Biochemist: The target is a putative pre-16S rRNA nuclease from the Parcubacteria group: MNLLAVDFGEKNIGLAFCDTEIKLPLSLESLRVETEEQALQEISETIKSRNIELAVFGLPLNFEFKETKQSQKTRDFAAKLEEKLGVKIYFINEVLSSLLASRLKESSKNTHSSSALLLLEDYLDKLEEQAK

The starting binder is a nanobody, numbered sequentially along its chain: EVQLQASGGGLVQPGGSLRLSCAASGITVRTYYMSWYRQAPGKQREVVATIYTNGLTGYQDSVEGRFTISRDMAKNTVYLQMNSLKPEDTAVYFCNARDIDYEGPEYWGQGTQVTVSS

Where does it sit?

Structural biologist: Across the target's strands around L59 and Y90 to V95, the loop carrying F63 and F65, and helices bearing L100, R103 and D122 to E129. All structures and binding outcomes here are computer predictions, not measurements.

Biochemist: In the binder's CDR2, Y59 grazes target F63. In CDR3, D101 hydrogen-bonds to target Y90, and Y102 contacts target L59, L61, E67, R75, F91 and N93. With Y59D, D101M and Y102A, would you predict stronger or weaker binding?

Structural biologist: Neither, so the baseline stays. M101 packs on target Y90 and Y123, while A102 retains only F91, including a backbone hydrogen bond. Gains and losses may cancel.

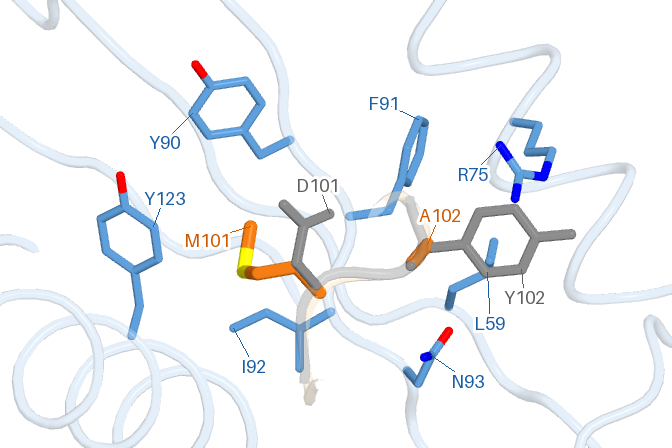
Y102A and D101M near target Y90, F91 and Y123, with old side chains gray, new ones orange and target residues blue. In every panel, a dashed line is a polar contact in that particular model; the text follows the consensus of the predictions, so the two can differ.

Biochemist: CDR2's N54 brushes target L100. Is N54D a predicted upgrade?

Structural biologist: No, a downgrade. D54 forms a salt bridge with target R103, but binder D101 loses its hydrogen bond to Y90. Putting charge beside a leucine may cost more than the bridge returns.

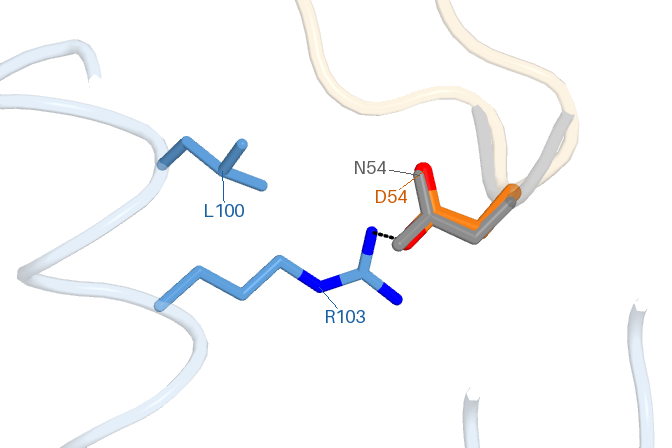
N54D beside target L100 and R103.

Biochemist: CDR1's Y33 contacts target F65 and N93. In CDR3, D99 pairs with target K126, I100 packs on I92, D122 and K126, and both bond to N93. Do Y33W, D99Y and I100L weaken predicted binding?

Structural biologist: No, they strengthen it, and this becomes the baseline. W33 additionally reaches target L61 and E94, and binder L100 adds Y90 and more backbone bonding to N93. Y99 gives up the salt bridge. Broader packing plausibly helps, though this variant cannot apportion credit.

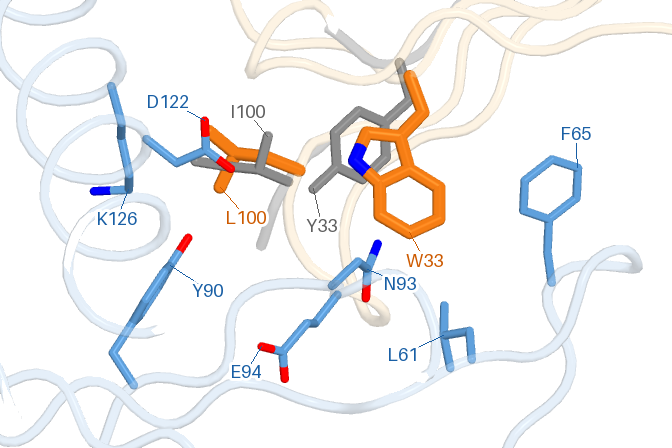
I100L and Y33W among target L61, F65, Y90 and N93.

Biochemist: CDR1's T31 touches target D125 and hydrogen-bonds to E129; W33 and L100 sit as you described. What's the verdict on T31L, W33F and L100F?

Structural biologist: No real predicted change, so we keep the baseline. L31 loses its hydrogen bond but adds target K126, F33 trades L61 and E94 for V95, and F100 trades Y90 for Y123. These exchanges may balance.

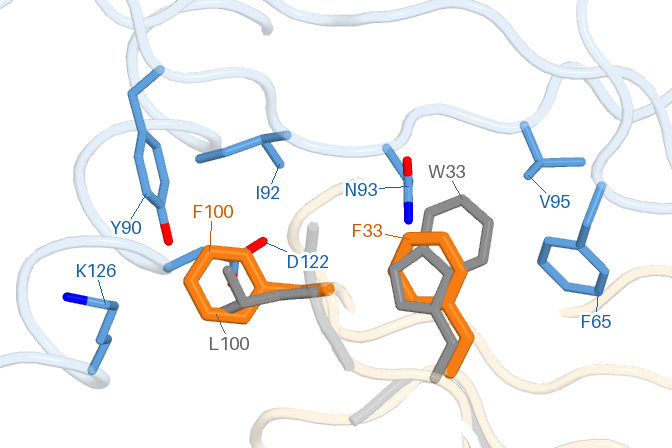
L100F and W33F near target F65, I92 and V95.

Biochemist: Binder Y99 bonds through its backbone to target N93, and binder L100 packs against I92. Should Y99D with L100F count as a downgrade?

Structural biologist: Yes, a large predicted one, although D99 regains the salt bridge to target K126. F100 again swaps Y90 for Y123, and binder Y102 loses its backbone bond to N93. F100 was tolerated in different company, so suspicion falls on D99, without proof.

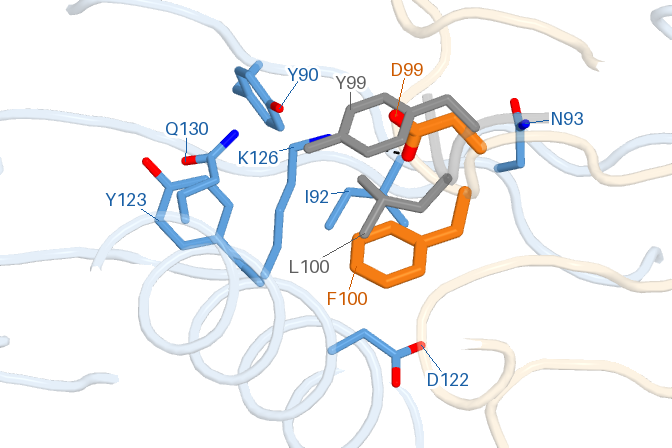
L100F and Y99D near target N93, Y123 and K126.

Biochemist: In CDR1, T28 hydrogen-bonds to target E129 and S35 skims F65. Binder Y102 now packs on target L59, L61 and E67. Predict complex formation with T28Y, S35Y and Y102R.

Structural biologist: It is predicted to be strongly disfavoured, with no reliable binding arrangement. Crowding from the tyrosines or the added charge could be responsible.

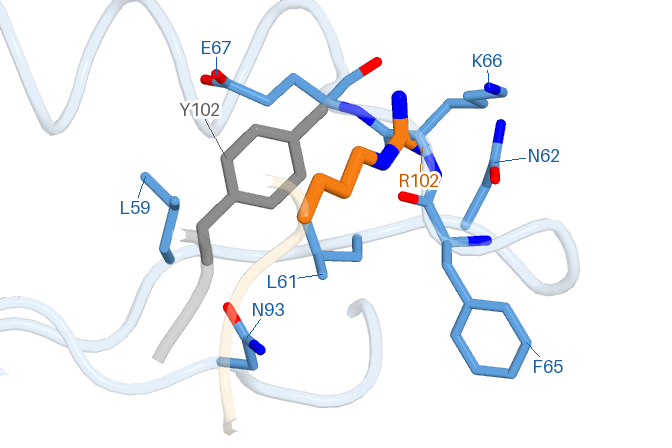
Y102R near target L59, L61 and E67, with the variant laid onto the earlier design's pose.

Biochemist: CDR2's T53 hydrogen-bonds to target D122. Changing it along with S35 and Y102, do S35T, T53N and Y102H give a stronger or weaker binder?

Structural biologist: Weaker, as predicted here. T35 packs on target F65, N53 keeps the D122 bond, and H102 hydrogen-bonds to E67, R75 and N93 but leaves L61. Polar gains may not repay lost packing, including binder R30 on D125 and L100 on K126.

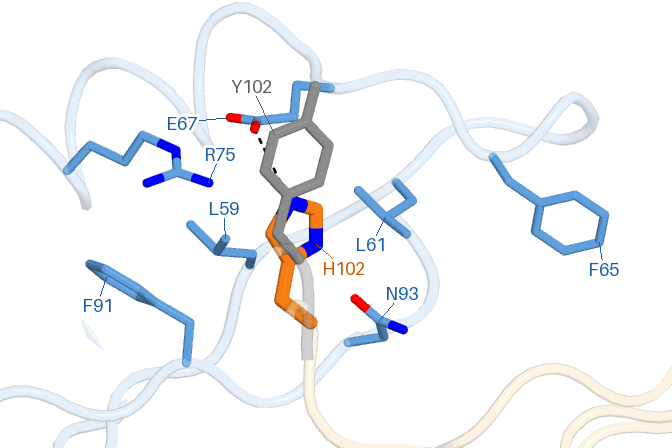
Y102H among target L59, L61, E67 and R75.

Biochemist: Binder Y59 only grazes target F63. Is Y59F an upgrade?

Structural biologist: Yes, a predicted upgrade, and our new baseline. F59 lightly touches target F63 and R103, while binder T28 loses its E129 bond. These contacts don't explain the gain.

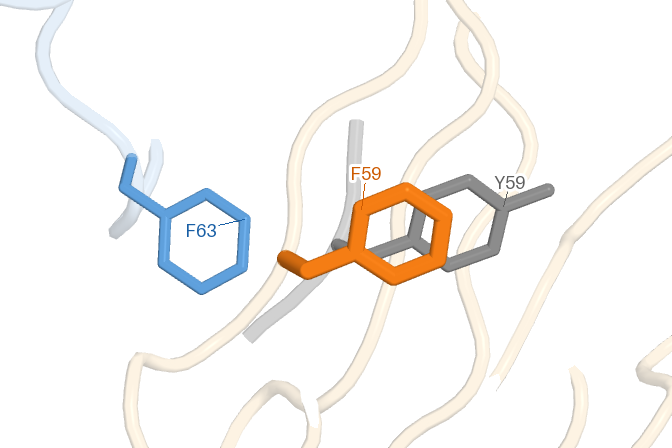
Y59F beside target F63.

Biochemist: Binder Y102 still lies against target L59, L61 and E67. Does Y102H alone weaken binding?

Structural biologist: Yes, greatly, in the prediction. H102 keeps those neighbours and hydrogen-bonds to E67 and N93, while binder R30 loses a salt bridge to D122. Histidine may suit the leucines less well, though alanine's earlier tolerance alongside other substitutions argues against a simple size rule.

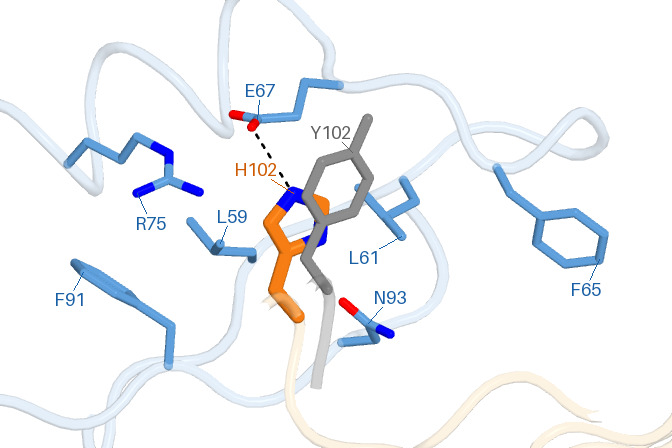
Y102H near target L59, L61, E67 and N93.

Biochemist: Binder W33 covers target L61 and F65, Y99 bonds to N93, and L100 packs on I92, D122 and K126. Your verdict on W33Y, Y99D and L100K?

Structural biologist: Very unfavourable for predicted binding; the model finds no convincing complex. Lysine beside target I92 and K126 could be costly, but the effects are inseparable.

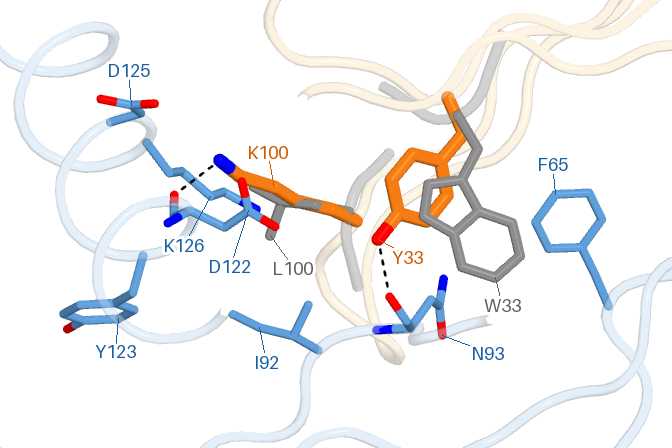
L100K and W33Y near target F65, I92 and K126.

Biochemist: CDR1's R30 forms salt bridges with target D122 and D125 and packs on D125. Is R30A a downgrade?

Structural biologist: Yes, a severe predicted one, leaving no dependable pose. Arginine's reach and positive charge probably suit this acidic helix face, and alanine offers neither.

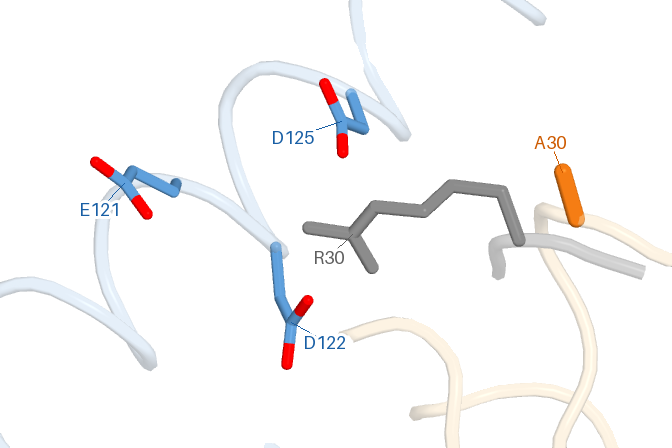
R30A beside target E121, D122 and D125.

Biochemist: Binder D101 packs on and hydrogen-bonds to target Y90, and its backbone bonds to N93. What does D101V do to complex formation?

Structural biologist: It is predicted to be heavily disfavoured. V101 packs on target Y90 and K126 without those bonds, and binder L100 loses some hold on N93 and K126. Branched valine may disturb the loop; methionine was tolerated here in another combination.

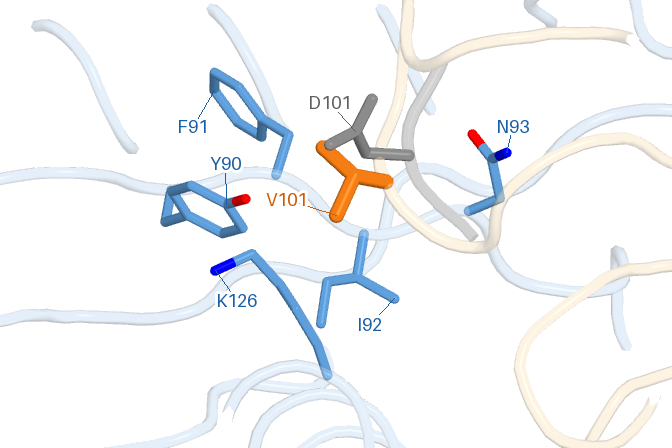
D101V near target Y90, N93 and K126.

Biochemist: CDR2's Y52 rests on target V95, and Y102 on L59, L61 and E67. Would Y52N with Y102R bind more strongly or weakly?

Structural biologist: Much more weakly, the model predicts. N52 makes no lasting contact. R102 pairs with target E67 but leaves L59 and approaches the positive R75. Lost packing and repulsion could both contribute.

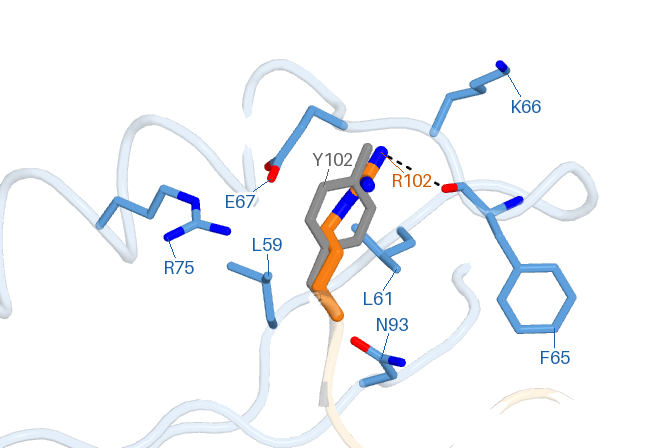
Y102R among target L61, E67 and R75.

Biochemist: Binder T53 bonds to target D122, F59 skims F63 and R103, and D101 bonds to Y90. Are T53D, F59I and D101E an upgrade?

Structural biologist: No, a steep predicted downgrade, without a credible docked structure. D53 might repel target D122, but nothing isolates it.

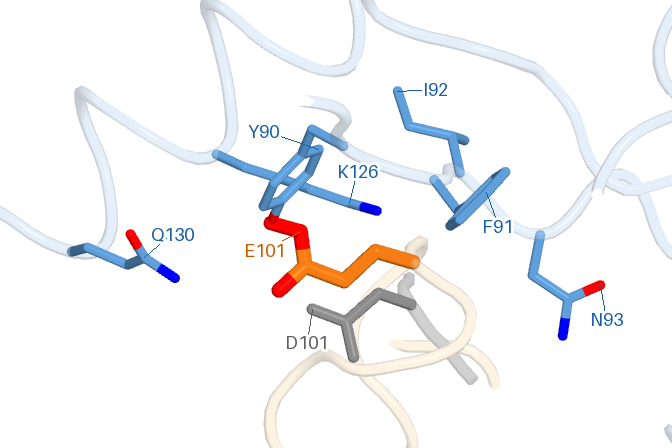
D101E near target Y90, N93 and K126.

Biochemist: Binder W33 spans target L61, F65, N93 and E94. Does W33Y alone weaken binding?

Structural biologist: Yes, predicted binding falls sharply. Y33 hydrogen-bonds to the N93 backbone but loses L61 and E94. Tryptophan's broad ring probably fits better. Phenylalanine lost those contacts too, yet was tolerated with other substitutions, so tyrosine's hydroxyl or the context may also matter.

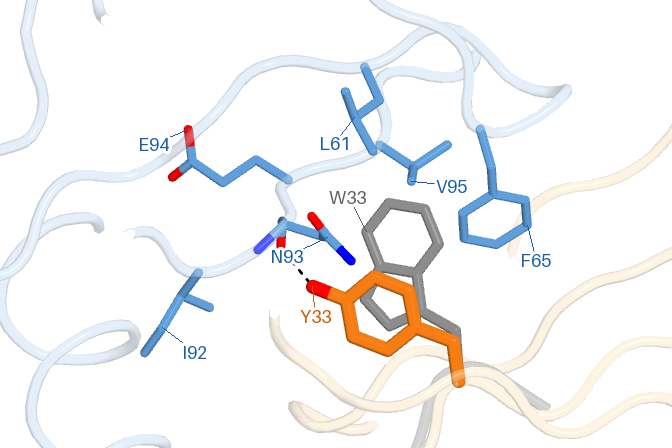
W33Y near target L61, F65, N93 and E94.

Biochemist: CDR2's L56 just reaches target L100. What's the verdict on L56W?

Structural biologist: Predicted binding is about the same, so the baseline stands. W56 packs on target L100 and L118, while binder R30 loses its D122 bridge, perhaps offsetting the gain.

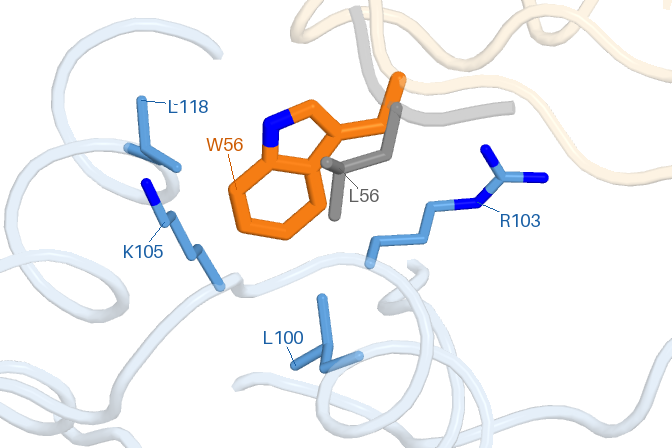
L56W beside target L100 and L118.

Biochemist: Binder W33 lies on target L61 and F65, and L100 on I92, D122 and K126. Is W33Y with L100Y a downgrade?

Structural biologist: Yes, a major predicted one, and the placement becomes uncertain. W33Y was already damaging alone, so we can only say Y100 fails to rescue it.

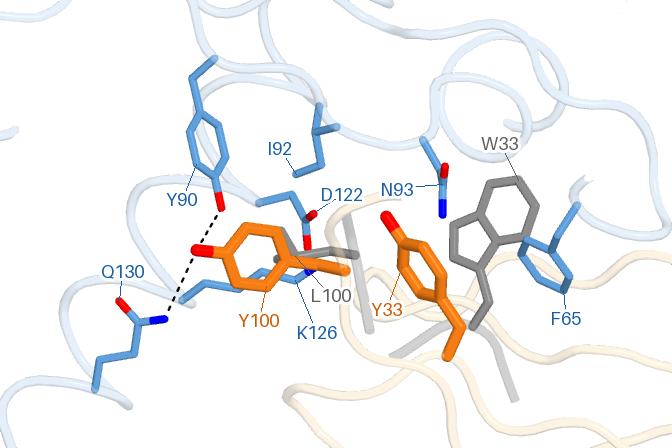
L100Y and W33Y near target F65, I92 and D122.

Biochemist: CDR1's V29 has no persistent target contact, and CDR2's G58 scarcely meets target F63. Predict complex formation with V29I and G58L.

Structural biologist: It is predicted to be favoured, giving a new baseline. L58 packs on target F63, L99 and R103, and binder L56 gains L104, although R30 loses its salt bridges. Leucine plausibly fills space that glycine left empty. I29 stays off the target, but could help indirectly.

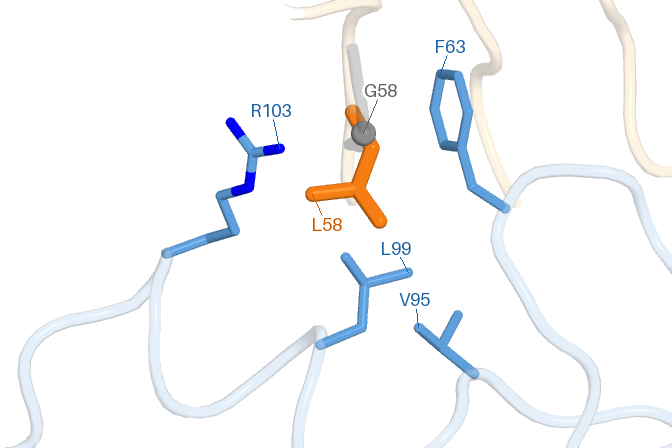
G58L among target F63, L99 and R103.

Biochemist: Which design is best overall?

Structural biologist: That one, carrying V29I, Y33W, G58L, Y59F, D99Y and I100L. It is predicted to bind far better than the start, with a confidently modelled interface: EVQLQASGGGLVQPGGSLRLSCAASGITIRTYWMSWYRQAPGKQREVVATIYTNGLTLFQDSVEGRFTISRDMAKNTVYLQMNSLKPEDTAVYFCNARYLDYEGPEYWGQGTQVTVSS

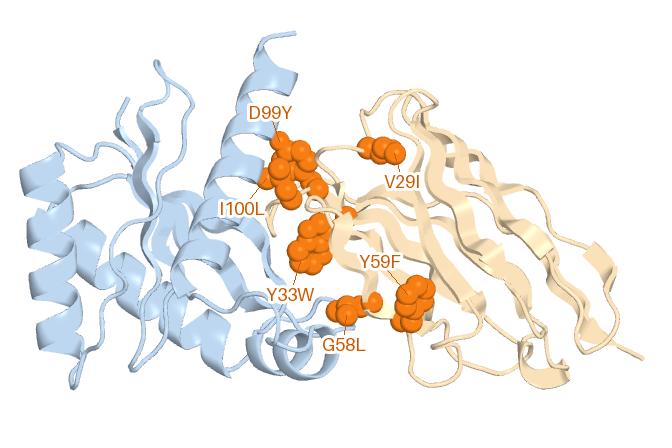
The final complex, with the target pale blue, the binder pale orange and side chains that differ from the start as orange spheres.

Biochemist: So what does this target want?

Structural biologist: The predictions favour hydrophobic packing around a backbone-bonded CDR3. Binder residues 99 to 102 hydrogen-bond to target N93, with tyrosine at 99, leucine at 100 against I92, aspartate at 101 against Y90, and tyrosine at 102 against L59 and L61. W33 covers target L61 and F65, Y52 covers V95, and L58 meets F63 and L99, with phenylalanine preferred at binder position 59. Along the acidic helix, keep R30, even though its salt bridges come and go, and the small hydrogen-bonding T28 and T53.

The predictions argue against A30, Y33, D54, V101 and H102 in the binder and, less certainly, D99 and R102. Here, a new salt bridge or hydrogen bond alone is a poor reason to expect stronger binding.